The binder, a nanobody, covered a largely nonpolar patch on an MGMT family protein from the TACK group of archaea. The patch consisted of a helical face and neighboring loops, with acidic side chains alongside.

Target sequence: MPLLVYQIKEGKIRRAKIEDYIEIVSAILQLIPEGRVSSYGSIAKALNVNPKLIGKIMKLNKHPIVYPCHRIIKSDGKIGGYSGPGGQKFKKMLLEFEGVKILKNDRVDLESFIDINDLCR

Starting nanobody: QVQLVESGGGLVQAGGSLRLSCAASGSTSSAYPMGWYRQAPGKQREVVATSYLTGSTNYADSVKGRFTISRDNDKNTVDLQMNNLKPEDTADYYCRALFIDSDGSFDDYWGQGTQVTVSS

Computed backbone of the complex, before any changes:
Amino acid sequence: MPLLVYQIKEGKIRRAKIEDYIEIVSAILQLIPEGRVSSYGSIAKALNVNPKLIGKIMKLNKHPIVYPCHRIIKSDGKIGGYSGPGGQKFKKMLLEFEGVKILKNDRVDLESFIDINDLCR
Amino acid sequence: QVQLVESGGGLVQAGGSLRLSCAASGSTSSAYPMGWYRQAPGKQREVVATSYLTGSTNYADSVKGRFTISRDNDKNTVDLQMNNLKPEDTADYYCRALFIDSDGSFDDYWGQGTQVTVSS
Repeated sequence: MPLLVYQIKEGKIRRAKIEDYIEIVSAILQLIPEGRVSSYGSIAKALNVNPKLIGKIMKLNKHPIVYPCHRIIKSDGKIGGYSGPGGQKFKKMLLEFEGVKILKNDRVDLESFIDINDLCR
Repeated sequence: QVQLVESGGGLVQAGGSLRLSCAASGSTSSAYPMGWYRQAPGKQREVVATSYLTGSTNYADSVKGRFTISRDNDKNTVDLQMNNLKPEDTADYYCRALFIDSDGSFDDYWGQGTQVTVSS
């Protein structure tokens, strides 16, 4: 079932557009505290969308510190890409700055992982 | 090149306060995040507080409500106000900053550390 949006001023319901997904994903990103990470799959499950859509939305993030997309990793535990300055190397450094333990092969220690669905309680 | 210089450490009684200061010199741009870390004897270094250029802050659970981080982007300084100090806060405290240069490269700097000792 697609995400629906209630337009308060218009008093009507419509299907979500990419801009609406950007807004809700941005809000979800702010729930991930410093020192923790989540995955594209976790967000995709919470929104009932394809994980590739979440990846696309992360590339559109124009305010990466306010909306901390560096805290989103791949489901296999690998850090993944970063569209901000410095690329994946900077994403890794920023995660380490925040206290996330990075193992060999750029995998994040599972102790740092949180499931978005557990935060929505 | 950038240097981070900490000050304000020392000996204090439990329940007391200290203010740590960290000044970055030699930089032409603001640090993306600046923060304070600490390392107690025999323990791993841990993040205490982080201040981002956007004004966002974060704190370790063990210091929330007692410590306050503040920064001055014009001076590239970051301070840590430590209130209601406990013996568990005894550690070497380090300033850290990540700088992004105009060409998109970045640098990771650490200060030399300042000792905080909290006696009971």

Residues are numbered sequentially along each chain, not by an antibody scheme. All structures and effects were computed, and none was measured experimentally.

In the starting model, target Phe90, Met93, Leu94 and Phe97 formed the helical face, flanked by target Ile65, Val66 and Pro85 in loops. The binder formed hydrogen bonds with target Glu34, Arg71 and Glu98, and with the backbone of Phe97. Every mutation below was in the binder. Each variant was compared with the parent, the best design up to that point, and its mutations were retained only where stated.

## Variant 1

Phe99→Trp + Ile100→Leu was predicted to weaken binding. In the parent, CDR3 residue Ile100 lay against target Pro85 and Phe90, while Phe99 made no stable contact. The variant could not be placed reliably on the target, leaving the cause unresolved.

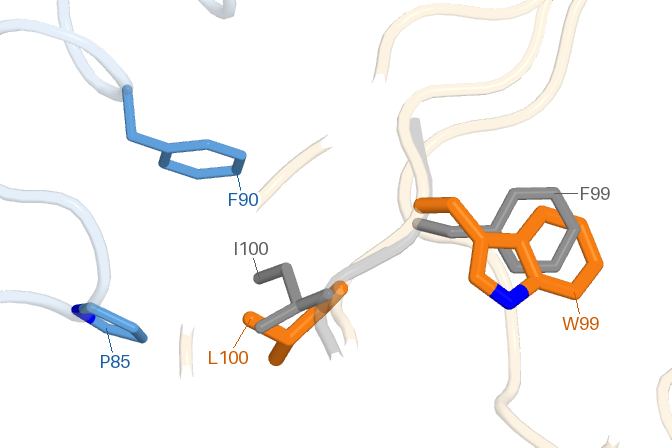
Phe99→Trp + Ile100→Leu overlaid on the parent's pose near target Pro85 and Phe90, with old side chains gray, new ones orange and target residues blue. The close-ups each come from a single predicted structure, whose polar contacts are dashed; some don't hold up in repeat predictions, and the text doesn't count them.

## Variant 2

Phe106→Leu lowered predicted affinity. The CDR3 phenylalanine had rested on target Gly86, Lys89, Phe90 and Met93. Leucine is also nonpolar but may have fitted this surface less well, although the modelled complex was too uncertain to show it.

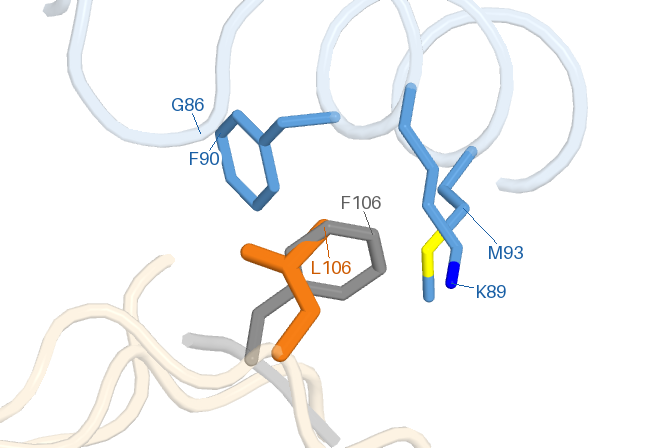
Phe106→Leu beside target Gly86, Lys89, Phe90 and Met93.

## Variant 3

Thr50→Val + Ile100→Asn + Gly104→Leu was computed to be unfavorable, and no dependable binding mode emerged. Valine lacks the hydroxyl with which CDR2 Thr50 had hydrogen-bonded to target Glu34. In CDR3, asparagine made a nonpolar contact residue polar, and leucine enlarged a glycine that had grazed target Pro85 and Gly86. Any of these could have contributed.

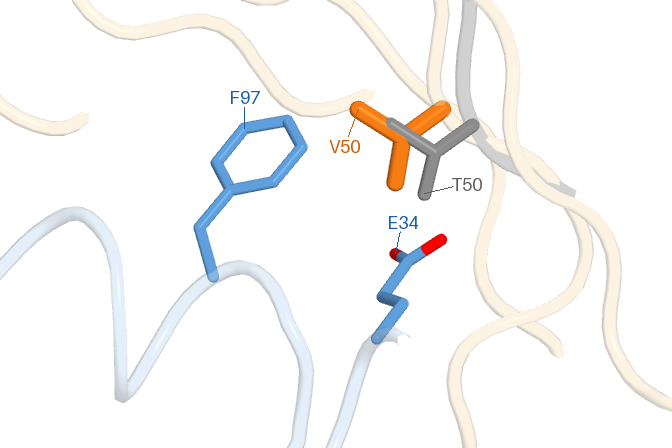
Thr50→Val beside target Glu34 and Phe97.

## Variant 4

Predicted affinity was much lower with Gly35→Trp + Phe106→Ile. CDR1 Gly35 had only brushed target Phe97, and Phe106 had covered the area around target Met93. The variant's placement was uncertain, but tryptophan may have been too large for a site previously without a side chain.

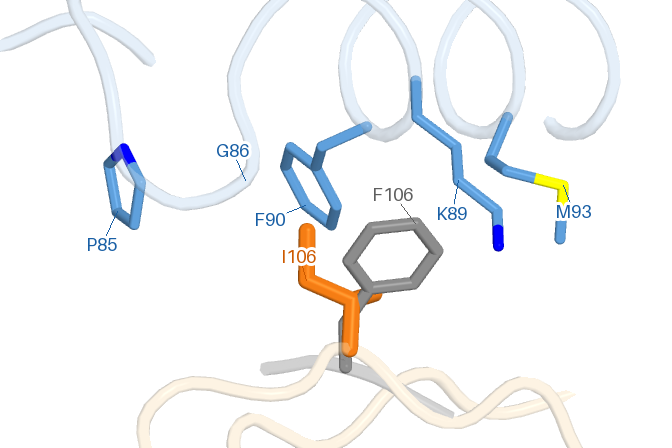
Phe106→Ile overlaid on the parent's pose near target Lys89, Phe90 and Met93.

## Variant 5

Thr50→Lys + Arg96→Tyr was predicted to weaken binding. Both Thr50 and CDR3 Arg96 had contacted target Phe97. Lysine could in principle pair with target Glu34, but no reliable complex supported this, and the two new side chains may have crowded Phe97 instead.

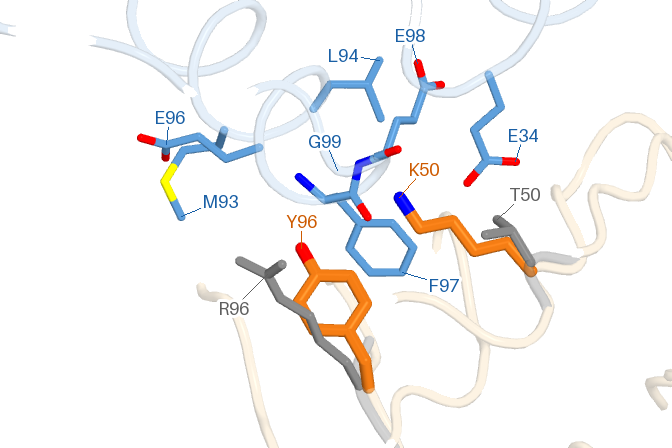
Thr50→Lys + Arg96→Tyr overlaid on the parent's pose near target Glu34, Glu96 and Phe97.

## Variant 6

Met34→Leu + Phe106→Asp was computed to be unfavorable. CDR1 Met34 had made only marginal contact with target Phe97. The variant's orientation was unresolved, but a charged aspartate would plausibly suit target Phe90 and Met93 poorly, even with target Lys89 nearby.

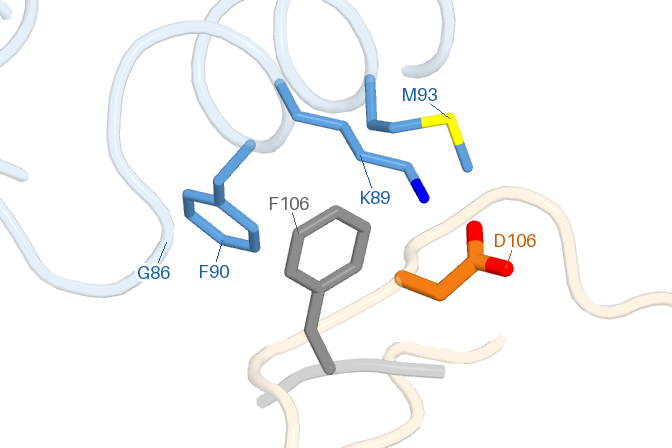
Phe106→Asp overlaid on the parent's pose near target Lys89, Phe90 and Met93.

## Variant 7

Gly35→Leu + Gly104→Ala + Phe106→Leu lowered predicted affinity sharply and gave no trustworthy complex. Phe106→Leu alone had done less harm, suggesting an added cost from replacing one or both glycines. These lay close to target Phe97 and Pro85, respectively, where space or backbone freedom may have mattered.

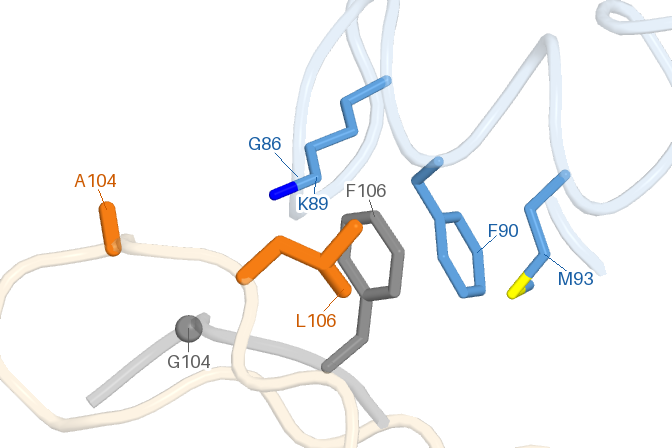
Gly104→Ala + Phe106→Leu near target Gly86, Lys89, Phe90 and Met93.

## Variant 8

Predicted affinity was lower for Leu98→Ile + Ile100→Thr + Gly104→Pro, all in CDR3. Leu98 had nestled against target Leu94 and Phe97, and Ile100 against target Pro85 and Phe90. Altered branching, added polarity and a stiffer backbone were all possible causes, which the uncertain model could not distinguish.

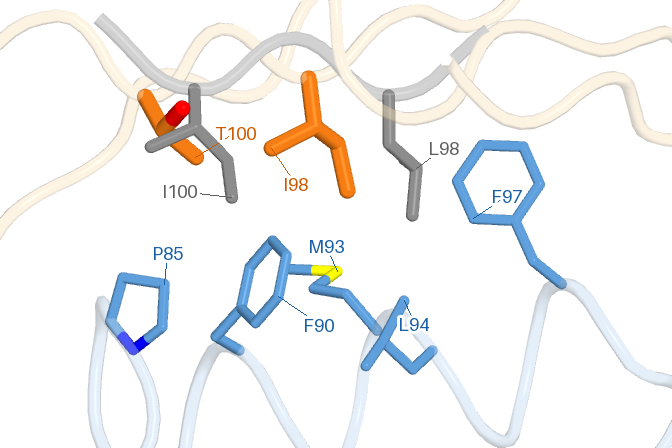
Leu98→Ile + Ile100→Thr beside target Pro85, Phe90, Leu94 and Phe97.

## Variant 9

Tyr52→Asn + Thr54→Trp + Leu98→Tyr was computed to be strongly unfavorable, with no credible binding geometry. In CDR2, Tyr52 had touched target Ile65 and hydrogen-bonded to target Arg71 and Glu98, which the shorter asparagine probably could not reach. Bulky rings also replaced Thr54, beside target Ile65 and Val66, and Leu98 on the helical face.

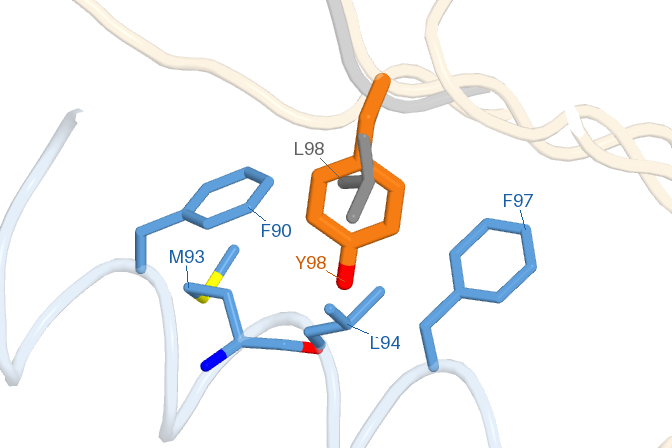
Leu98→Tyr overlaid on the parent's pose near target Phe90, Met93, Leu94 and Phe97.

## Variant 10

Thr54→Val + Phe106→Pro was predicted to strengthen binding, and this variant became the parent. Pro106 kept the phenylalanine's contacts with target Gly86, Lys89, Phe90 and Met93, so an aromatic ring was not required. Val54 only skimmed target Ile65, whereas threonine had engaged both Ile65 and Val66, and binder Tyr52 gained packing against target Glu98. Proline may have steadied CDR3 while preserving a nonpolar contact, but neither mutation was tested alone.

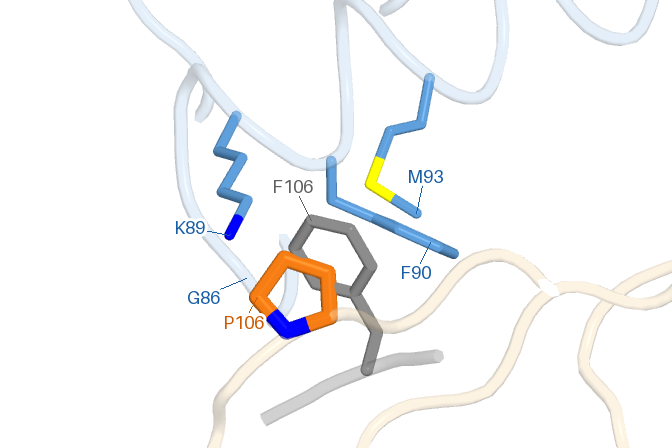
Phe106→Pro beside target Gly86, Lys89, Phe90 and Met93.

## Variant 11

Leu98→Phe + Ile100→Val gave a much lower predicted affinity. In the new parent, Leu98 sat among target Phe90, Met93, Leu94 and Phe97. No reliable arrangement was found for the variant; phenylalanine may have overfilled that site, while valine offered less surface to target Pro85 and Phe90.

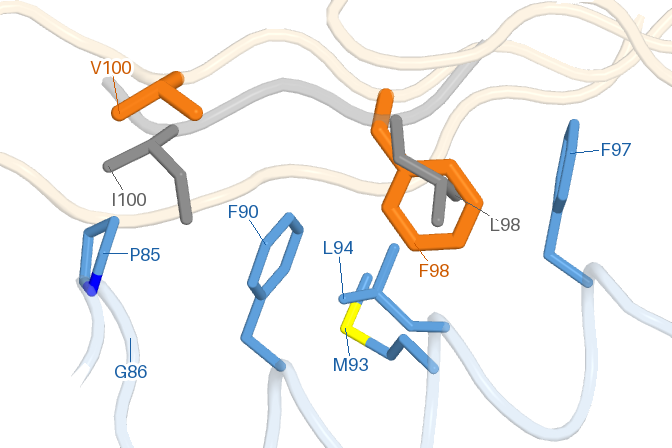
Leu98→Phe + Ile100→Val beside target Pro85, Phe90, Met93, Leu94 and Phe97.

## Variant 12

Tyr32→Gly + Leu98→Phe + Pro106→Val was predicted to weaken binding greatly, and the complex was poorly defined. Glycine removed the CDR1 ring that had lain on target Ile65, Pro85 and Phe90. The other mutations altered two more residues touching Phe90, so packing around it may have suffered from several sides.

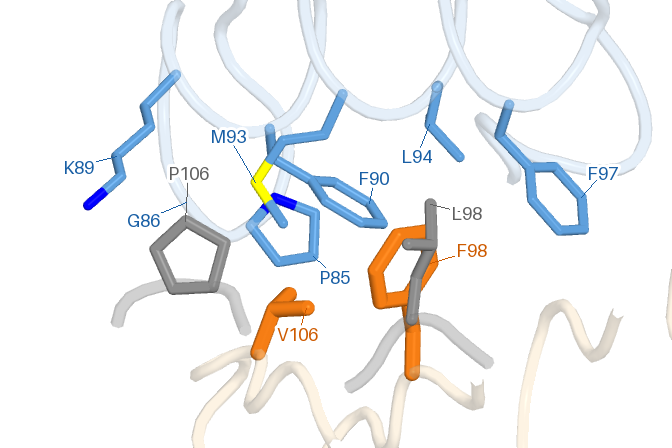
Leu98→Phe + Pro106→Val near target Lys89, Phe90, Met93, Leu94 and Phe97.

## Variant 13

Tyr32→Trp + Leu98→Met was computed to be highly unfavorable. Both original residues had contacted target Phe90, and both replacements were hydrophobic. This hinted that shape mattered as well as hydrophobicity, although the variant's contacts could not be established.

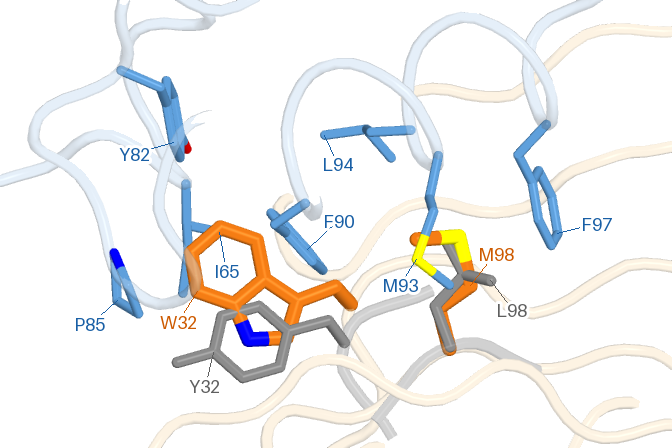
Tyr32→Trp + Leu98→Met near target Ile65, Phe90, Leu94 and Phe97.

## Variant 14

Predicted affinity rose with Ser56→Val + Phe99→Trp + Ile100→Leu, and all three were carried forward. CDR2 Ser56 had scarcely reached target Glu34, whereas Val56 settled against the nonpolar target residues Ile65 and Val66. Leu100 still contacted target Pro85 and Phe90, Trp99 had no persistent contact, and binder Pro106 lost its contact with target Gly86. The two CDR3 mutations had been unfavorable in variant 1, making Val56 a plausible source of the gain, but the parent had also changed since then.

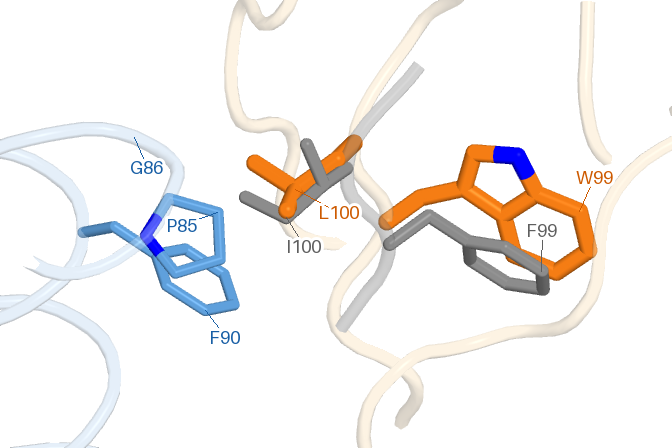
Phe99→Trp + Ile100→Leu near target Pro85, Gly86 and Phe90.

## Variant 15

Leu98→Ser caused a large drop in predicted affinity and left the binder without a well-defined position. A small polar serine probably could not replace leucine's packing among target Phe90, Met93, Leu94 and Phe97. As a single mutation, it tied the loss directly to position 98.

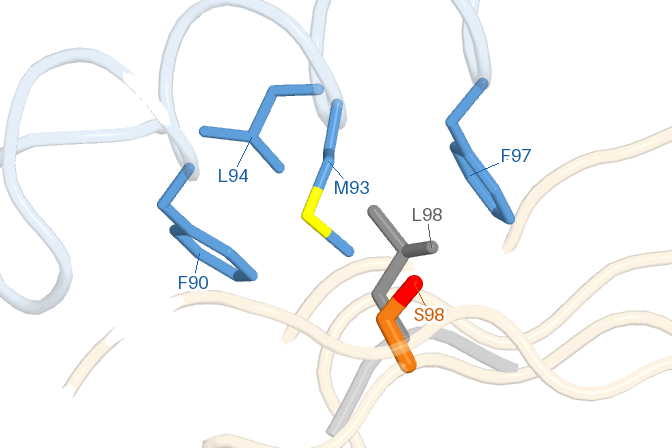
Leu98→Ser overlaid on the parent's pose near target Phe90, Met93, Leu94 and Phe97.

## Variant 16

Tyr52→Phe was predicted to weaken binding. The ring still lay against target Ile65, Leu94 and Phe97, but both the hydrogen bond and the packing with target Glu98 disappeared. Because only the hydroxyl was removed, its interaction with that carboxylate was the likely difference.

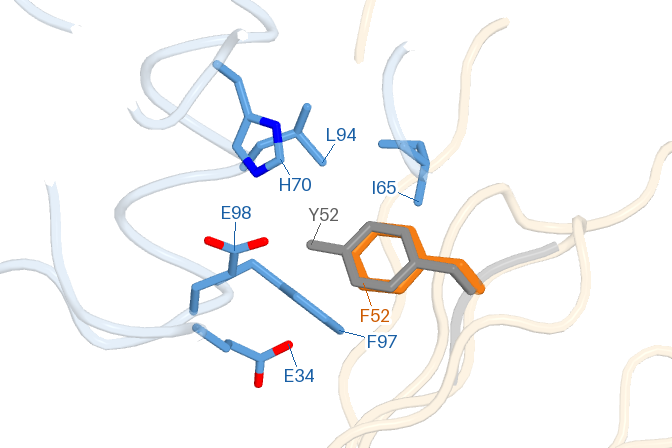
Tyr52→Phe among target Ile65, Leu94, Phe97 and Glu98.

## Variant 17

Tyr52→Trp + Asn58→Gln was computed to be strongly unfavorable. Trp52 kept the tyrosine's packing partners but hydrogen-bonded to target Glu34 instead of Glu98. In CDR2, Gln58 contacted target Glu34 as asparagine had, while Val56 lost target Ile65. The larger ring may have disturbed the loop, though a contribution from Gln58 could not be excluded.

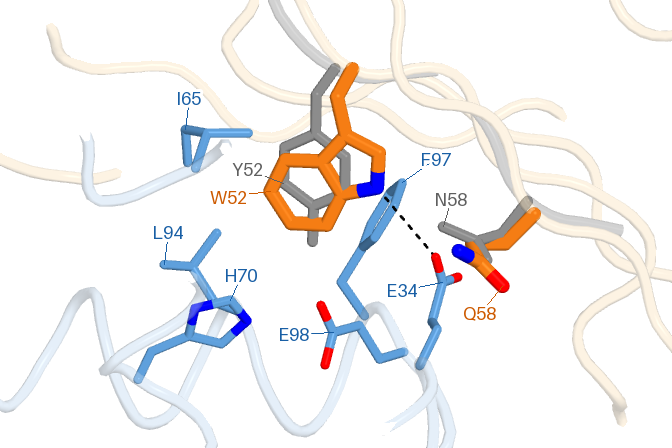
Tyr52→Trp + Asn58→Gln near target Glu34, Ile65, Phe97 and Glu98.

## Variant 18

Pro33→Ala was predicted to strengthen binding substantially and was retained. This CDR1 residue contacted target Phe97 both before and after, while binder Tyr52 lost its packing against target Glu98 but kept the hydrogen bond. The contacts did not explain the gain; alanine may have relieved crowding or backbone strain.

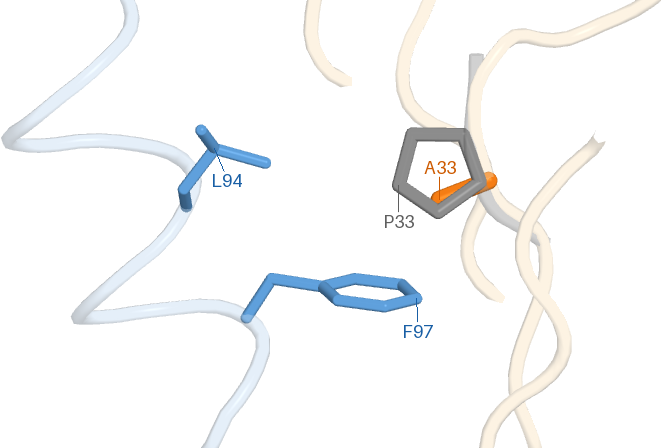
Pro33→Ala beside target Leu94 and Phe97.

## Final design and target preferences

Variant 18 was the best design, with a confidently modelled interface and a much higher predicted affinity than the starting nanobody. It carried Pro33→Ala + Thr54→Val + Ser56→Val + Phe99→Trp + Ile100→Leu + Phe106→Pro.

Final sequence: QVQLVESGGGLVQAGGSLRLSCAASGSTSSAYAMGWYRQAPGKQREVVATSYLVGVTNYADSVKGRFTISRDNDKNTVDLQMNNLKPEDTADYYCRALWLDSDGSPDDYWGQGTQVTVSS

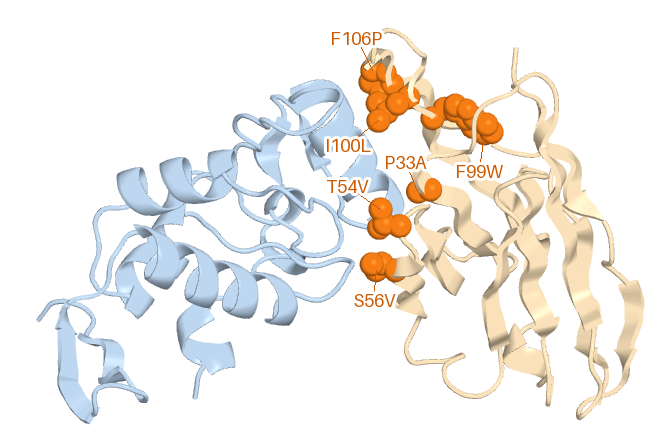
The final complex, with the target pale blue, the binder pale orange and side chains differing from the start as orange spheres.

The predictions favored closely fitted nonpolar side chains over the target helix. Binder Leu98 was central, contacting target Phe90, Met93, Leu94 and Phe97, and every variant that replaced it was unfavorable. Binder Tyr32, Leu100 and Pro106 surrounded target Phe90, while the small Ala33 suited target Phe97. Valines at binder positions 54 and 56 covered the target's Ile65 and Val66 loop, although their individual contributions were not isolated.

Polar groups were favored where they had partners, most clearly the binder's Tyr52 hydroxyl at target Glu98. In the final model, binder Thr50 and Asn58 also hydrogen-bonded to target Glu34, and binder Tyr37 and Arg96 to the backbone of target Phe97 and Glu96, respectively.

The predictions argued against serine at binder position 98, loss of the Tyr52 hydroxyl, and leucine in place of Phe106. With less certainty, because these mutations came in combinations, they also disfavored replacing binder Gly35 or Gly104, placing polar residues at 100 or 106, and introducing larger rings at 32, 52, 54 or 98.